# A minibinder for a bacterial SnoaL-like domain-containing protein

On this bacterial SnoaL-like domain-containing protein, the binder covers a surface of strands and adjoining helices, where aromatic and aliphatic side chains lie among charged ones. The 68-residue minibinder meets it mainly with an N-terminal loop and its first and third helices. All structures and outcomes here are computed rather than measured, so real binding may differ.

Target sequence: MMAGTTEQRLARVEAQLAIGQLPMRYALAVDQRDLDAWVALFVPDVDLGRHGRGREALRAYIEPQLRWFYRSVHLLAGHRIELGPDGTATGQVYCRAEHEVGDRWIVMAIRYDDSYRLVDGEWLFERRRERHWYAADVAEHPQFVGFDSWGTGGPPALPGADRAWHGFWAGEPDAPTHRPVRG

Starting binder sequence: RDNVIFGMLLLMLAFQVAREYPDAPDDEAERALRRALAEDDDDDEPEAAEFAIRFLRHLRRVDRRRRA

Predicted structure:
């Protein structure tokens, strides 16, 4: 339930709707290899750390990576959005991603952890961090691709990065864990 | 943390090493990946480097099975 003046409530609804479009616009731009559309989804002053700042740097950063994949598809599910103060917001999105890499077909289970910012009336990505449950060649069941390393880790590994996961399994001697059969 | 899009770079580096070192011993290929990660990675993501190494091992194992 939202509080505030009618104008404040409308601004929050508009933010939710605009931010809600960003993950799908991202996925479509990537899968189409539309780099102009893709870089325009990010804030103009996007910070890439040691890789630079701004949309020109962002394009130079991402293009070589996208050229490793021939076909890709990013299938999205849900979008948790949390509006913050002063034109900020965060979100979480589930994604099943598939990538063609030569004669390999790679499947990934991803949670995106997003930050968004309102810039000149437009909501844009400020940051998108991928976290993975797995990434695997379809030739093999994901269960055999280092799930044990996912269970030991903090970020970026899921589910081990989530505190509730550890609490749920705490003290459980009979957890239904995988027993590796081939390395 | 400061990386806008972190996961894709890690996977790309693993694919690159798998292609460039197809017949090398595993320790040589993994050393090559660690060097590439050190040059491109932010310092505060050690679990991400381990993810990339394990993914590389997976790619190489699948390749060996295809050739066998």
């Amino acid at each position: 339930m939202m509080a505030g003046t009618t104008e404040q409530r409308l601004a929050r609804v508009e933010a939710q709707l605009a931010i809600g479009q960003l993950p799908m616009r991202y996925a479509l731009a990537v899968d189409q290899r539309d780099l102009d559309a893709w870089v325009a989804l990010f804030v103009p002053d996007v910070d890439l750390g040691r890789h630079g700042r701004g949309r020109e740097a962002l394009r130079a950063y991402i293009e070589p990576q996208l050229r490793w994949f021939y076909r890709s598809v990013h299938l999205l599910a849900g979008h948790r959005i949390e509006l913050g103060p002063d034109g900020t917001a965060t979100g979480q999105v589930y994604c099943r991603a598939e990538h063609e890499v030569g004669d390999r077909w790679i499947v990934m289970a991803i949670r995106y952890d997003d930050s968004y910012r309102l810039v000149d009336g437009e909501w844009l990505f400020e940051r998108r961090r991928e976290r993975h449950w797995y990434a695997a060649d379809v030739a093999e069941h994901p269960q055999f691709v280092g799930f044990d390393s996912w269970g030991t880790g903090g970020p970026p590994a899921l589910p081990g990065a989530d505190r509730a996961w550890h609490g749920f399994w705490a003290g459980e001697p009979d957890a239904p864990t995988h027993r590796p059969v081939r390395g | 943390r400061d990386n806008v899009i972190f996961g894709m770079l890690l996977l790309m580096l693993a694919f690159q090493v798998a292609r460039e070192y197809p017949d090398a011993p595993d320790d040589e290929a993994e050393r090559a990946l660690r060097r590439a990660l050190a040059e491109d990675d932010d310092d505060d993501e050690p679990e991400a480097a381990e993810f990339a190494i394990r993914f590389l091992r997976h790619l190489r194992r699948v390749d060996r099975r295809r050739r066998a």

Every mutation is in the binder, and each design is compared with its parent, the best design up to that point.

## D2S

Q: Binder Asp2, in the N-terminal loop, only grazes target Arg127. What does serine do here?

A: It brings a predicted gain and is carried forward. Ser2 rests against target Leu48 and makes a backbone hydrogen bond to Arg129, while binder Asn3 gains backbone pairing with target Asp47 and Arg128. A small, neutral residue may let the loop settle against these strands.

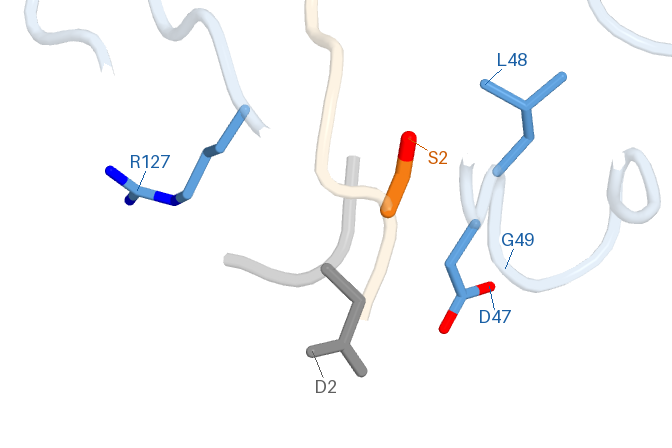
D2S near target Asp47, Leu48 and Arg127, with the old side chain gray, the new one orange and target residues blue. Here and below, any dashes link polar atoms that lie close in one sampled model; the text goes by what most predictions agree on, which may be fewer bonds.

## R1G, I5V and M8F

Q: In the binder's loop, Arg1 brushes target Asp47 and Gly49, and Ile5 contacts target Arg128 and Arg129. Met8, in helix 1, lies against target Gln65, Leu66, Phe69 and His99. How do glycine, valine and phenylalanine compare?

A: They are predicted to be tolerated, and the parent stays. Phe8 reaches target Val30 and His74, but Val5 loses backbone pairing with target Arg128, and Gly1 remains peripheral. Gains and losses may cancel.

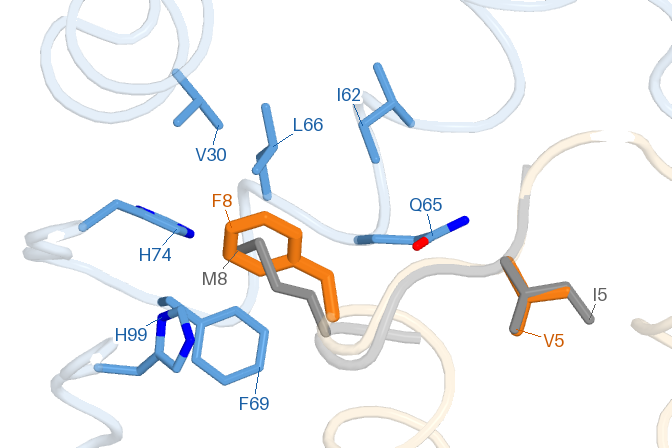
M8F and I5V, with target Val30, Leu66, Phe69, His74 and His99.

## D41A and V62E

Q: Binder loop residue Asp41 makes a backbone hydrogen bond to target Arg50, and Val62, in helix 3, touches target Glu140. What follows from alanine and glutamate?

A: The computed effect is neutral, so neither is kept. Ala41 loses the hydrogen bond. Glu62 forms a salt bridge with target Arg104 but sits near Asp137 and Glu140, where repulsion may offset it.

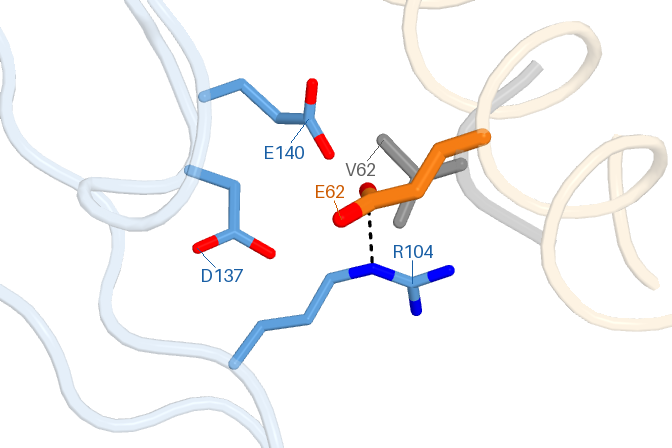
V62E among target Arg104, Asp137 and Glu140.

## F6S, E39D and D40Q

Q: Binder loop residue Phe6 contacts target Tyr26, Trp38, Tyr61 and Ile62. In helix 2, Glu39 skims target Arg50 and Asp40 makes a backbone hydrogen bond to target His51. What if they become serine, aspartate and glutamine?

A: The combination is computed to be favorable and becomes the parent. Ser6 hydrogen-bonds to target Tyr61 and Gln65, Gln40 adds packing against target His51, and Asp39 has no lasting contact. Polar bonds may suit position 6 better than bulk, though no single mutation can be credited.

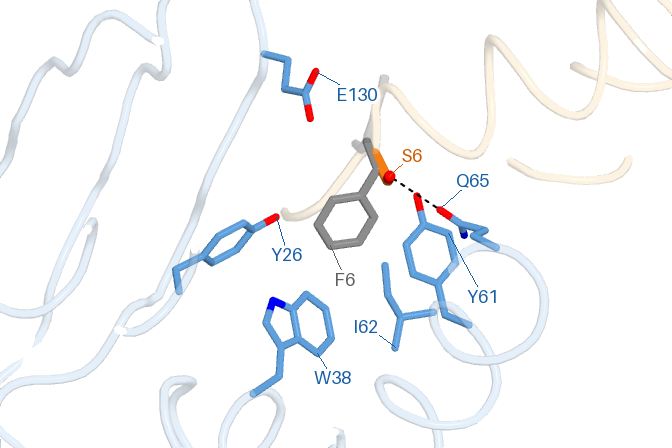
F6S with target Tyr26, Trp38, Tyr61 and Gln65.

## E47I and V62R

Q: In binder helix 3, Glu47 forms a salt bridge with target Arg131, and Val62 touches target Glu140. How do isoleucine and arginine fare?

A: The pair is predicted to destabilize the complex and is dropped. Arg62 bridges to target Asp137 and Glu140, but Ile47 trades its salt bridge for contact with target Pro156, and binder Glu45 loses its bridge to target Arg129. The lost charge pairs may outweigh the new ones.

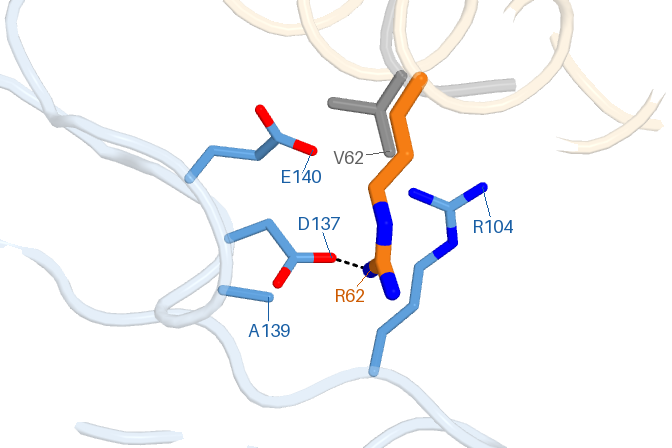
V62R beside target Arg104, Asp137 and Glu140.

## F15R and F51H

Q: Binder Phe15, in helix 1, sits against target Trp68, Val101, Arg104 and Ile106. Phe51, in helix 3, meets target Met108, His132, Tyr134, Ala135 and Trp150. What happens with arginine and histidine?

A: A large predicted loss results, and the parent stays. The binder cannot be placed reliably, so its new contacts are unknown. Making two largely hydrophobic contact sites polar at once is a plausible cause.

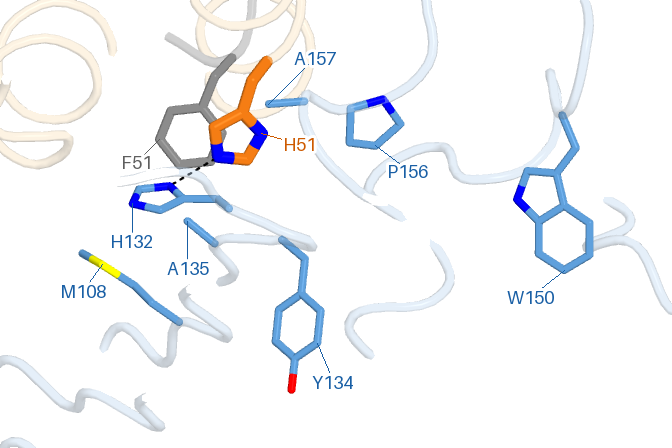
F51H with target Met108, His132, Tyr134 and Trp150.

## L10H

Q: Binder Leu10, in helix 1, makes only glancing contact with target His132. What is the effect of histidine?

A: It is predicted to be severely damaging and is discarded. His10 finds no stable partner, and binder Ser2 loses its contacts with target Leu48 and Arg129. Leucine's own target contact does not explain this; it may support the binder's fold and thereby position the loop.

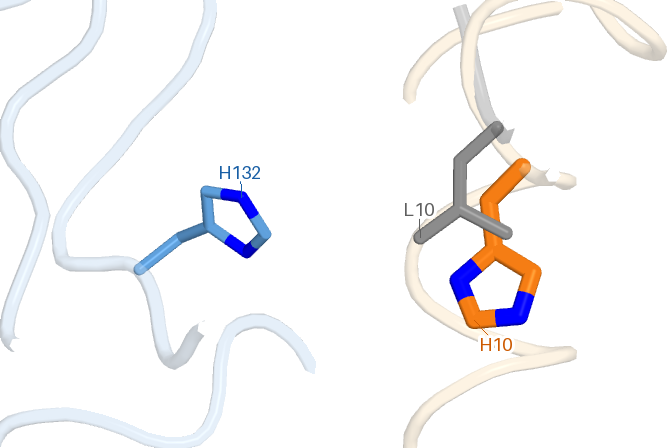
L10H with target His132.

## V4T, L59F and V62I

Q: Binder loop residue Val4 nestles against target Phe42, Leu48 and Leu58. In helix 3, Leu59 grazes target Arg104 and Val62 touches target Glu140. What do threonine, phenylalanine and isoleucine do?

A: The design is computed to be strongly unfavorable, leaving the parent in place. Thr4 loses the hydrophobic contacts and binder Asn3 its pairing with target Arg128, while contacts at positions 59 and 62 change little. A hydroxyl facing a nonpolar patch is the likely problem, although it is not tested alone.

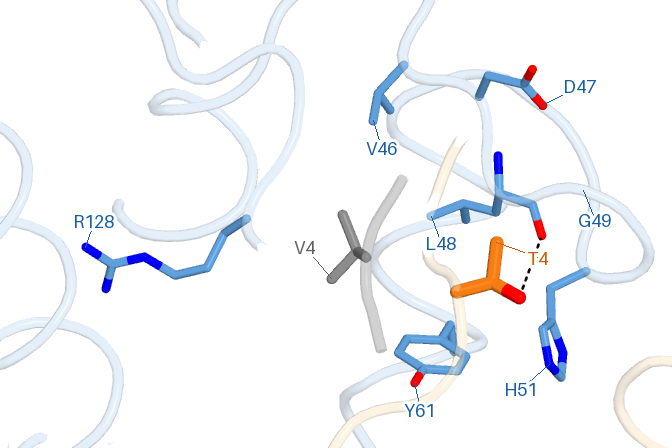
V4T near target Val46, Leu48 and Tyr61.

## S2N, V4F and G7F

Q: Binder Ser2 contacts target Leu48 and Arg129, Val4 lies against target Phe42, Leu48 and Leu58, and Gly7, in helix 1, makes a backbone hydrogen bond to target Glu130. How do an asparagine and two phenylalanines compare?

A: They bring a predicted loss and are not kept. Asn2 bonds to target Gly49 and Arg127, Phe4 exchanges target Phe42 for packing with Tyr61, and Phe7 reaches target Met108 and Ile110. However, binder Asn3 loses its backbone pairing with both strands, suggesting that the added bulk displaces the loop.

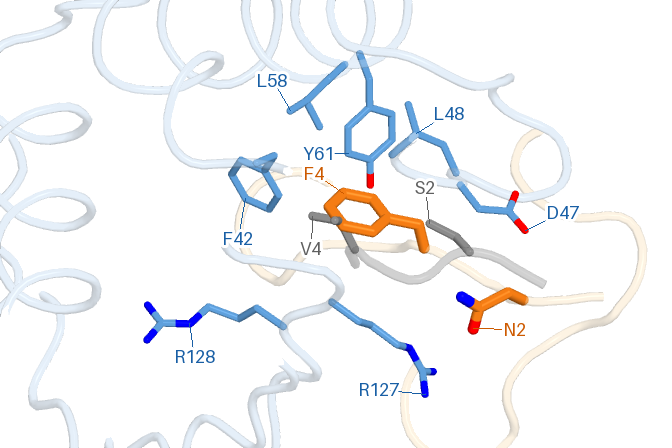
V4F and S2N with target Phe42, Leu48, Tyr61 and Arg127.

## D39E

Q: Binder Asp39, in helix 2, has no consistent target contact. Does returning to glutamate matter?

A: The prediction is essentially unchanged, as is the parent. The longer Glu39 only just reaches target Arg50, probably too loosely to contribute.

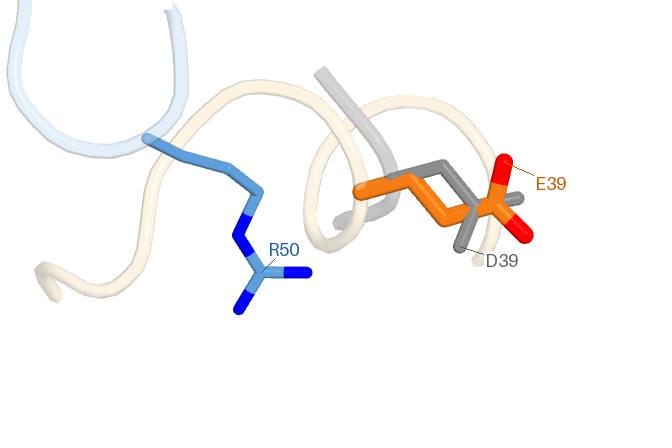
D39E near target Arg50.

## D42E

Q: Binder Asp42, in the loop after helix 2, lightly touches target Arg50. What does a longer acidic side chain do?

A: It is predicted to be tolerated but is not adopted. Glu42 merely brushes target Tyr61, apparently swapping one marginal contact for another.

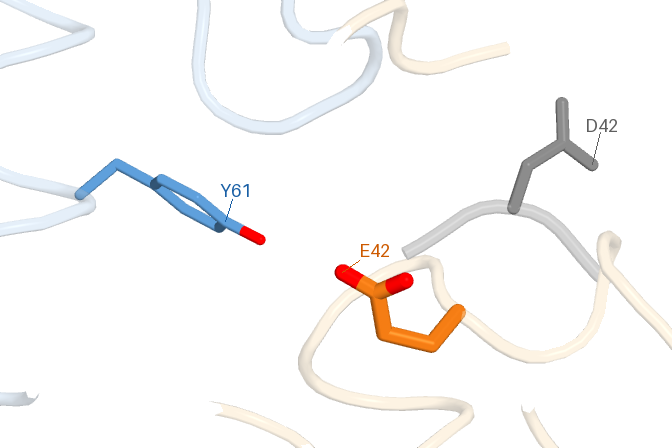
D42E near target Tyr61, with the old binder laid onto the new pose.

## D39E and D41L

Q: Binder Asp39 lacks a steady partner, and Asp41 now only skims target Arg50. How do glutamate and leucine fare together?

A: They are predicted to stabilize the complex, and both are carried forward. Leu41 makes a backbone hydrogen bond to target Arg50, which Glu39 hardly reaches. Since D39E alone is neutral, D41L appears to make the difference. Leucine may favor a useful loop shape, though the contacts do not show why.

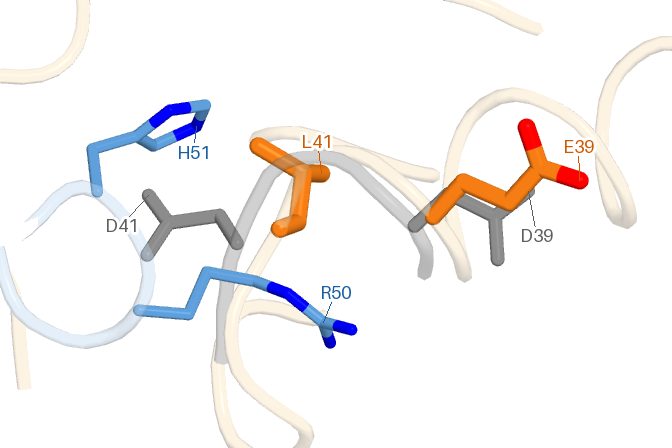
D41L and D39E beside target Arg50 and His51.

## M12R

Q: Binder Met12, in helix 1, lies against target Gln65 and Trp68. What changes with arginine?

A: Neither gain nor loss is predicted, so methionine stays. Arg12 keeps contact with target Trp68 and hydrogen-bonds to Gln65, but binder Ser6 and Leu9 lose their bonds to that glutamine, probably an even trade.

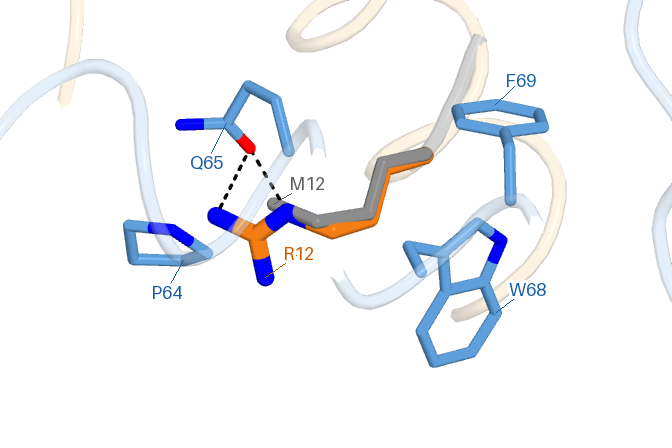
M12R with target Gln65 and Trp68.

## F51D

Q: Binder Phe51 rests among target Met108, His132, Ala135 and Trp150. How does aspartate do in its place?

A: The mutation is computed to be unfavorable and is dropped. Asp51 hydrogen-bonds to target His132 but gives up the ring's packing. A short, charged side chain seems a poor cover for this largely nonpolar patch.

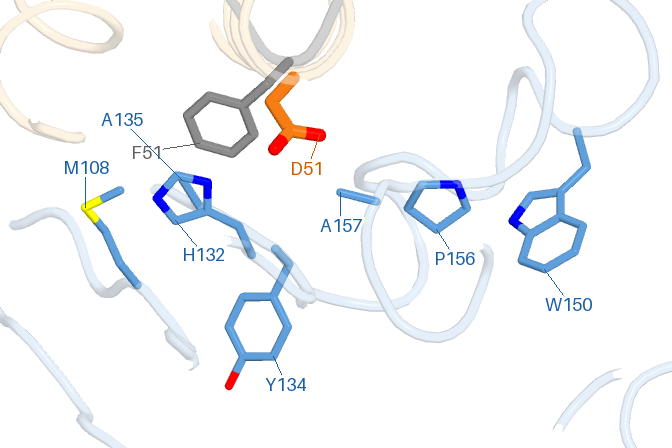
F51D among target Met108, His132, Ala135 and Trp150.

## F15E

Q: Binder Phe15 contacts target Trp68, Val101, Arg104 and Ile106. What does glutamate do here?

A: It is predicted to be tolerated, without displacing the parent. Glu15 still touches target Trp68 and Val101, adding a hydrogen bond to Trp68 and a salt bridge with Arg104. These polar partners may compensate for the missing ring.

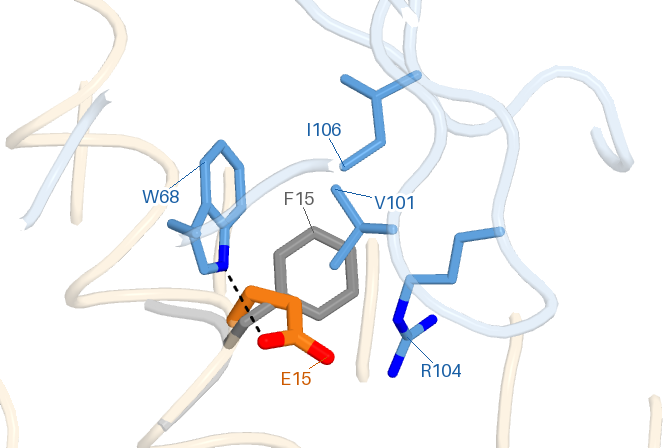
F15E with target Trp68, Val101, Arg104 and Ile106.

## I5E and L11Y

Q: Binder Ile5 leans on target Arg129, and Leu11, in helix 1, on target Phe69 and Met108. What comes of glutamate and tyrosine?

A: Together they are predicted to be damaging, and neither is kept. Glu5 forms a salt bridge with target Arg129 as binder Glu45 loses its own. Tyr11 retains leucine's contacts and hydrogen-bonds to target His132. Competition for the arginine or crowding by the ring could be responsible; the contacts do not settle it.

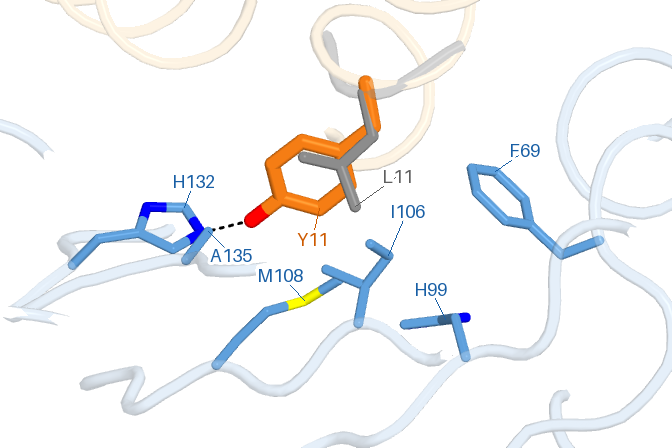
L11Y among target Phe69, Met108, His132 and Ala135.

## E50W and H58N

Q: In binder helix 3, Glu50 touches target Pro155, while His58 contacts target Ala136, Glu140 and Val145 and bonds to the Asp137 backbone. How do tryptophan and asparagine compare?

A: The design is computed to be level with the parent, which stays. Trp50 spreads over target Gly153, Gly154 and Pro155, whereas Asn58 retains only target Val145. One change may offset the other.

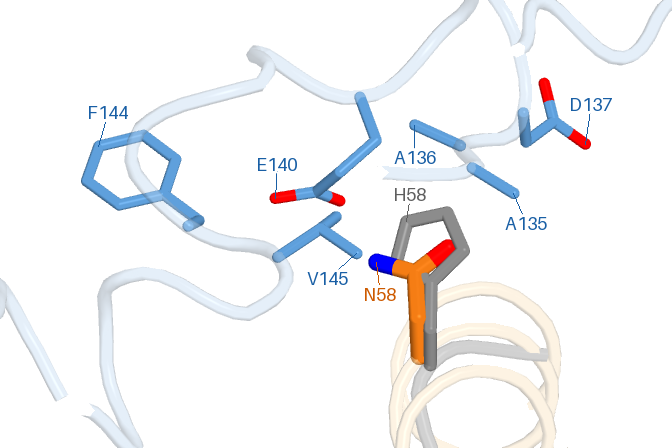
H58N with target Ala136, Asp137, Glu140 and Val145.

## R1G

Q: Binder Arg1 sits near the like charge of target Arg129. What happens when glycine replaces it?

A: No appreciable change is predicted, and the parent is retained. Gly1 only brushes target Asp47 and Gly49. The repulsion probably costs little at a chain end.

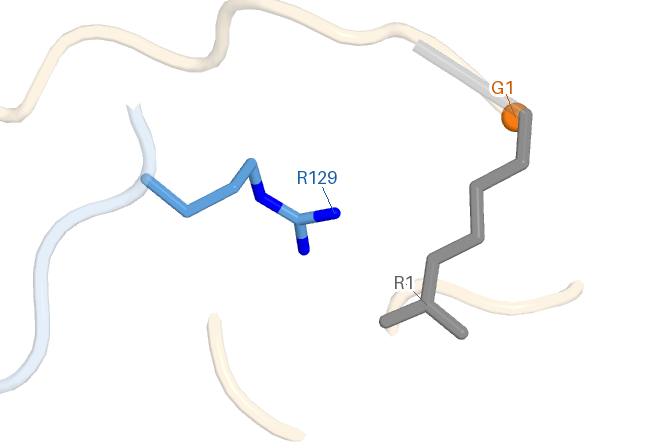
R1G near target Arg129.

## The resulting binder

The best design overall is the one made by D39E and D41L. It differs from the start by D2S, F6S, D40Q and D41L, since position 39 has returned to glutamate. It shows a large predicted gain over the start, with a confidently modelled interface.

Final binder sequence: RSNVISGMLLLMLAFQVAREYPDAPDDEAERALRRALAEQLDDDEPEAAEFAIRFLRHLRRVDRRRRA

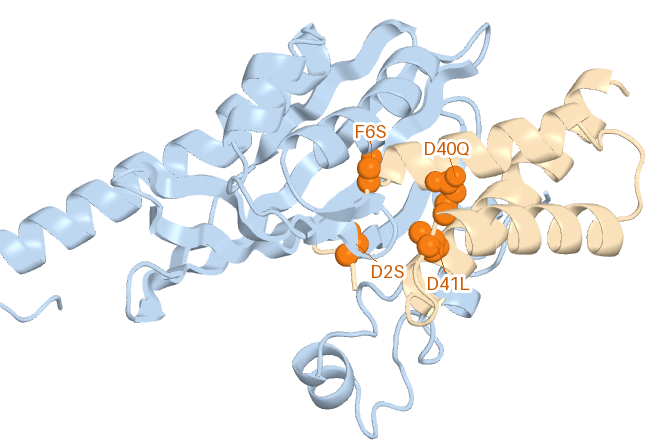
The final complex, with the target pale blue, the binder pale orange and side chains that differ from the start as orange spheres.

## What this target wants from a binder

The predictions favor an N-terminal loop fitted closely to the target's strands: serine at position 2, Asn3 paired with the backbone of target Asp47 and Arg128, and a compact hydrophobic residue at 4. Serine suits position 6, though it is tested only in combination.

In binder helix 1, they favor keeping leucine at 10 and probably 11. Positions 12 and 15 accept charged side chains that preserve contact with target Trp68 and find polar partners. Further along, they favor leucine at 41, phenylalanine at 51 against target Met108 and Trp150, and probably acidic residues at 45 and 47 facing target Arg129 and Arg131.

The predictions disfavor histidine at binder position 10, aspartate at 51, and combinations that put polarity at 4 or bulk in and around the N-terminal loop. Extra side-chain contacts are not expected to help when they cost that loop its backbone pairing.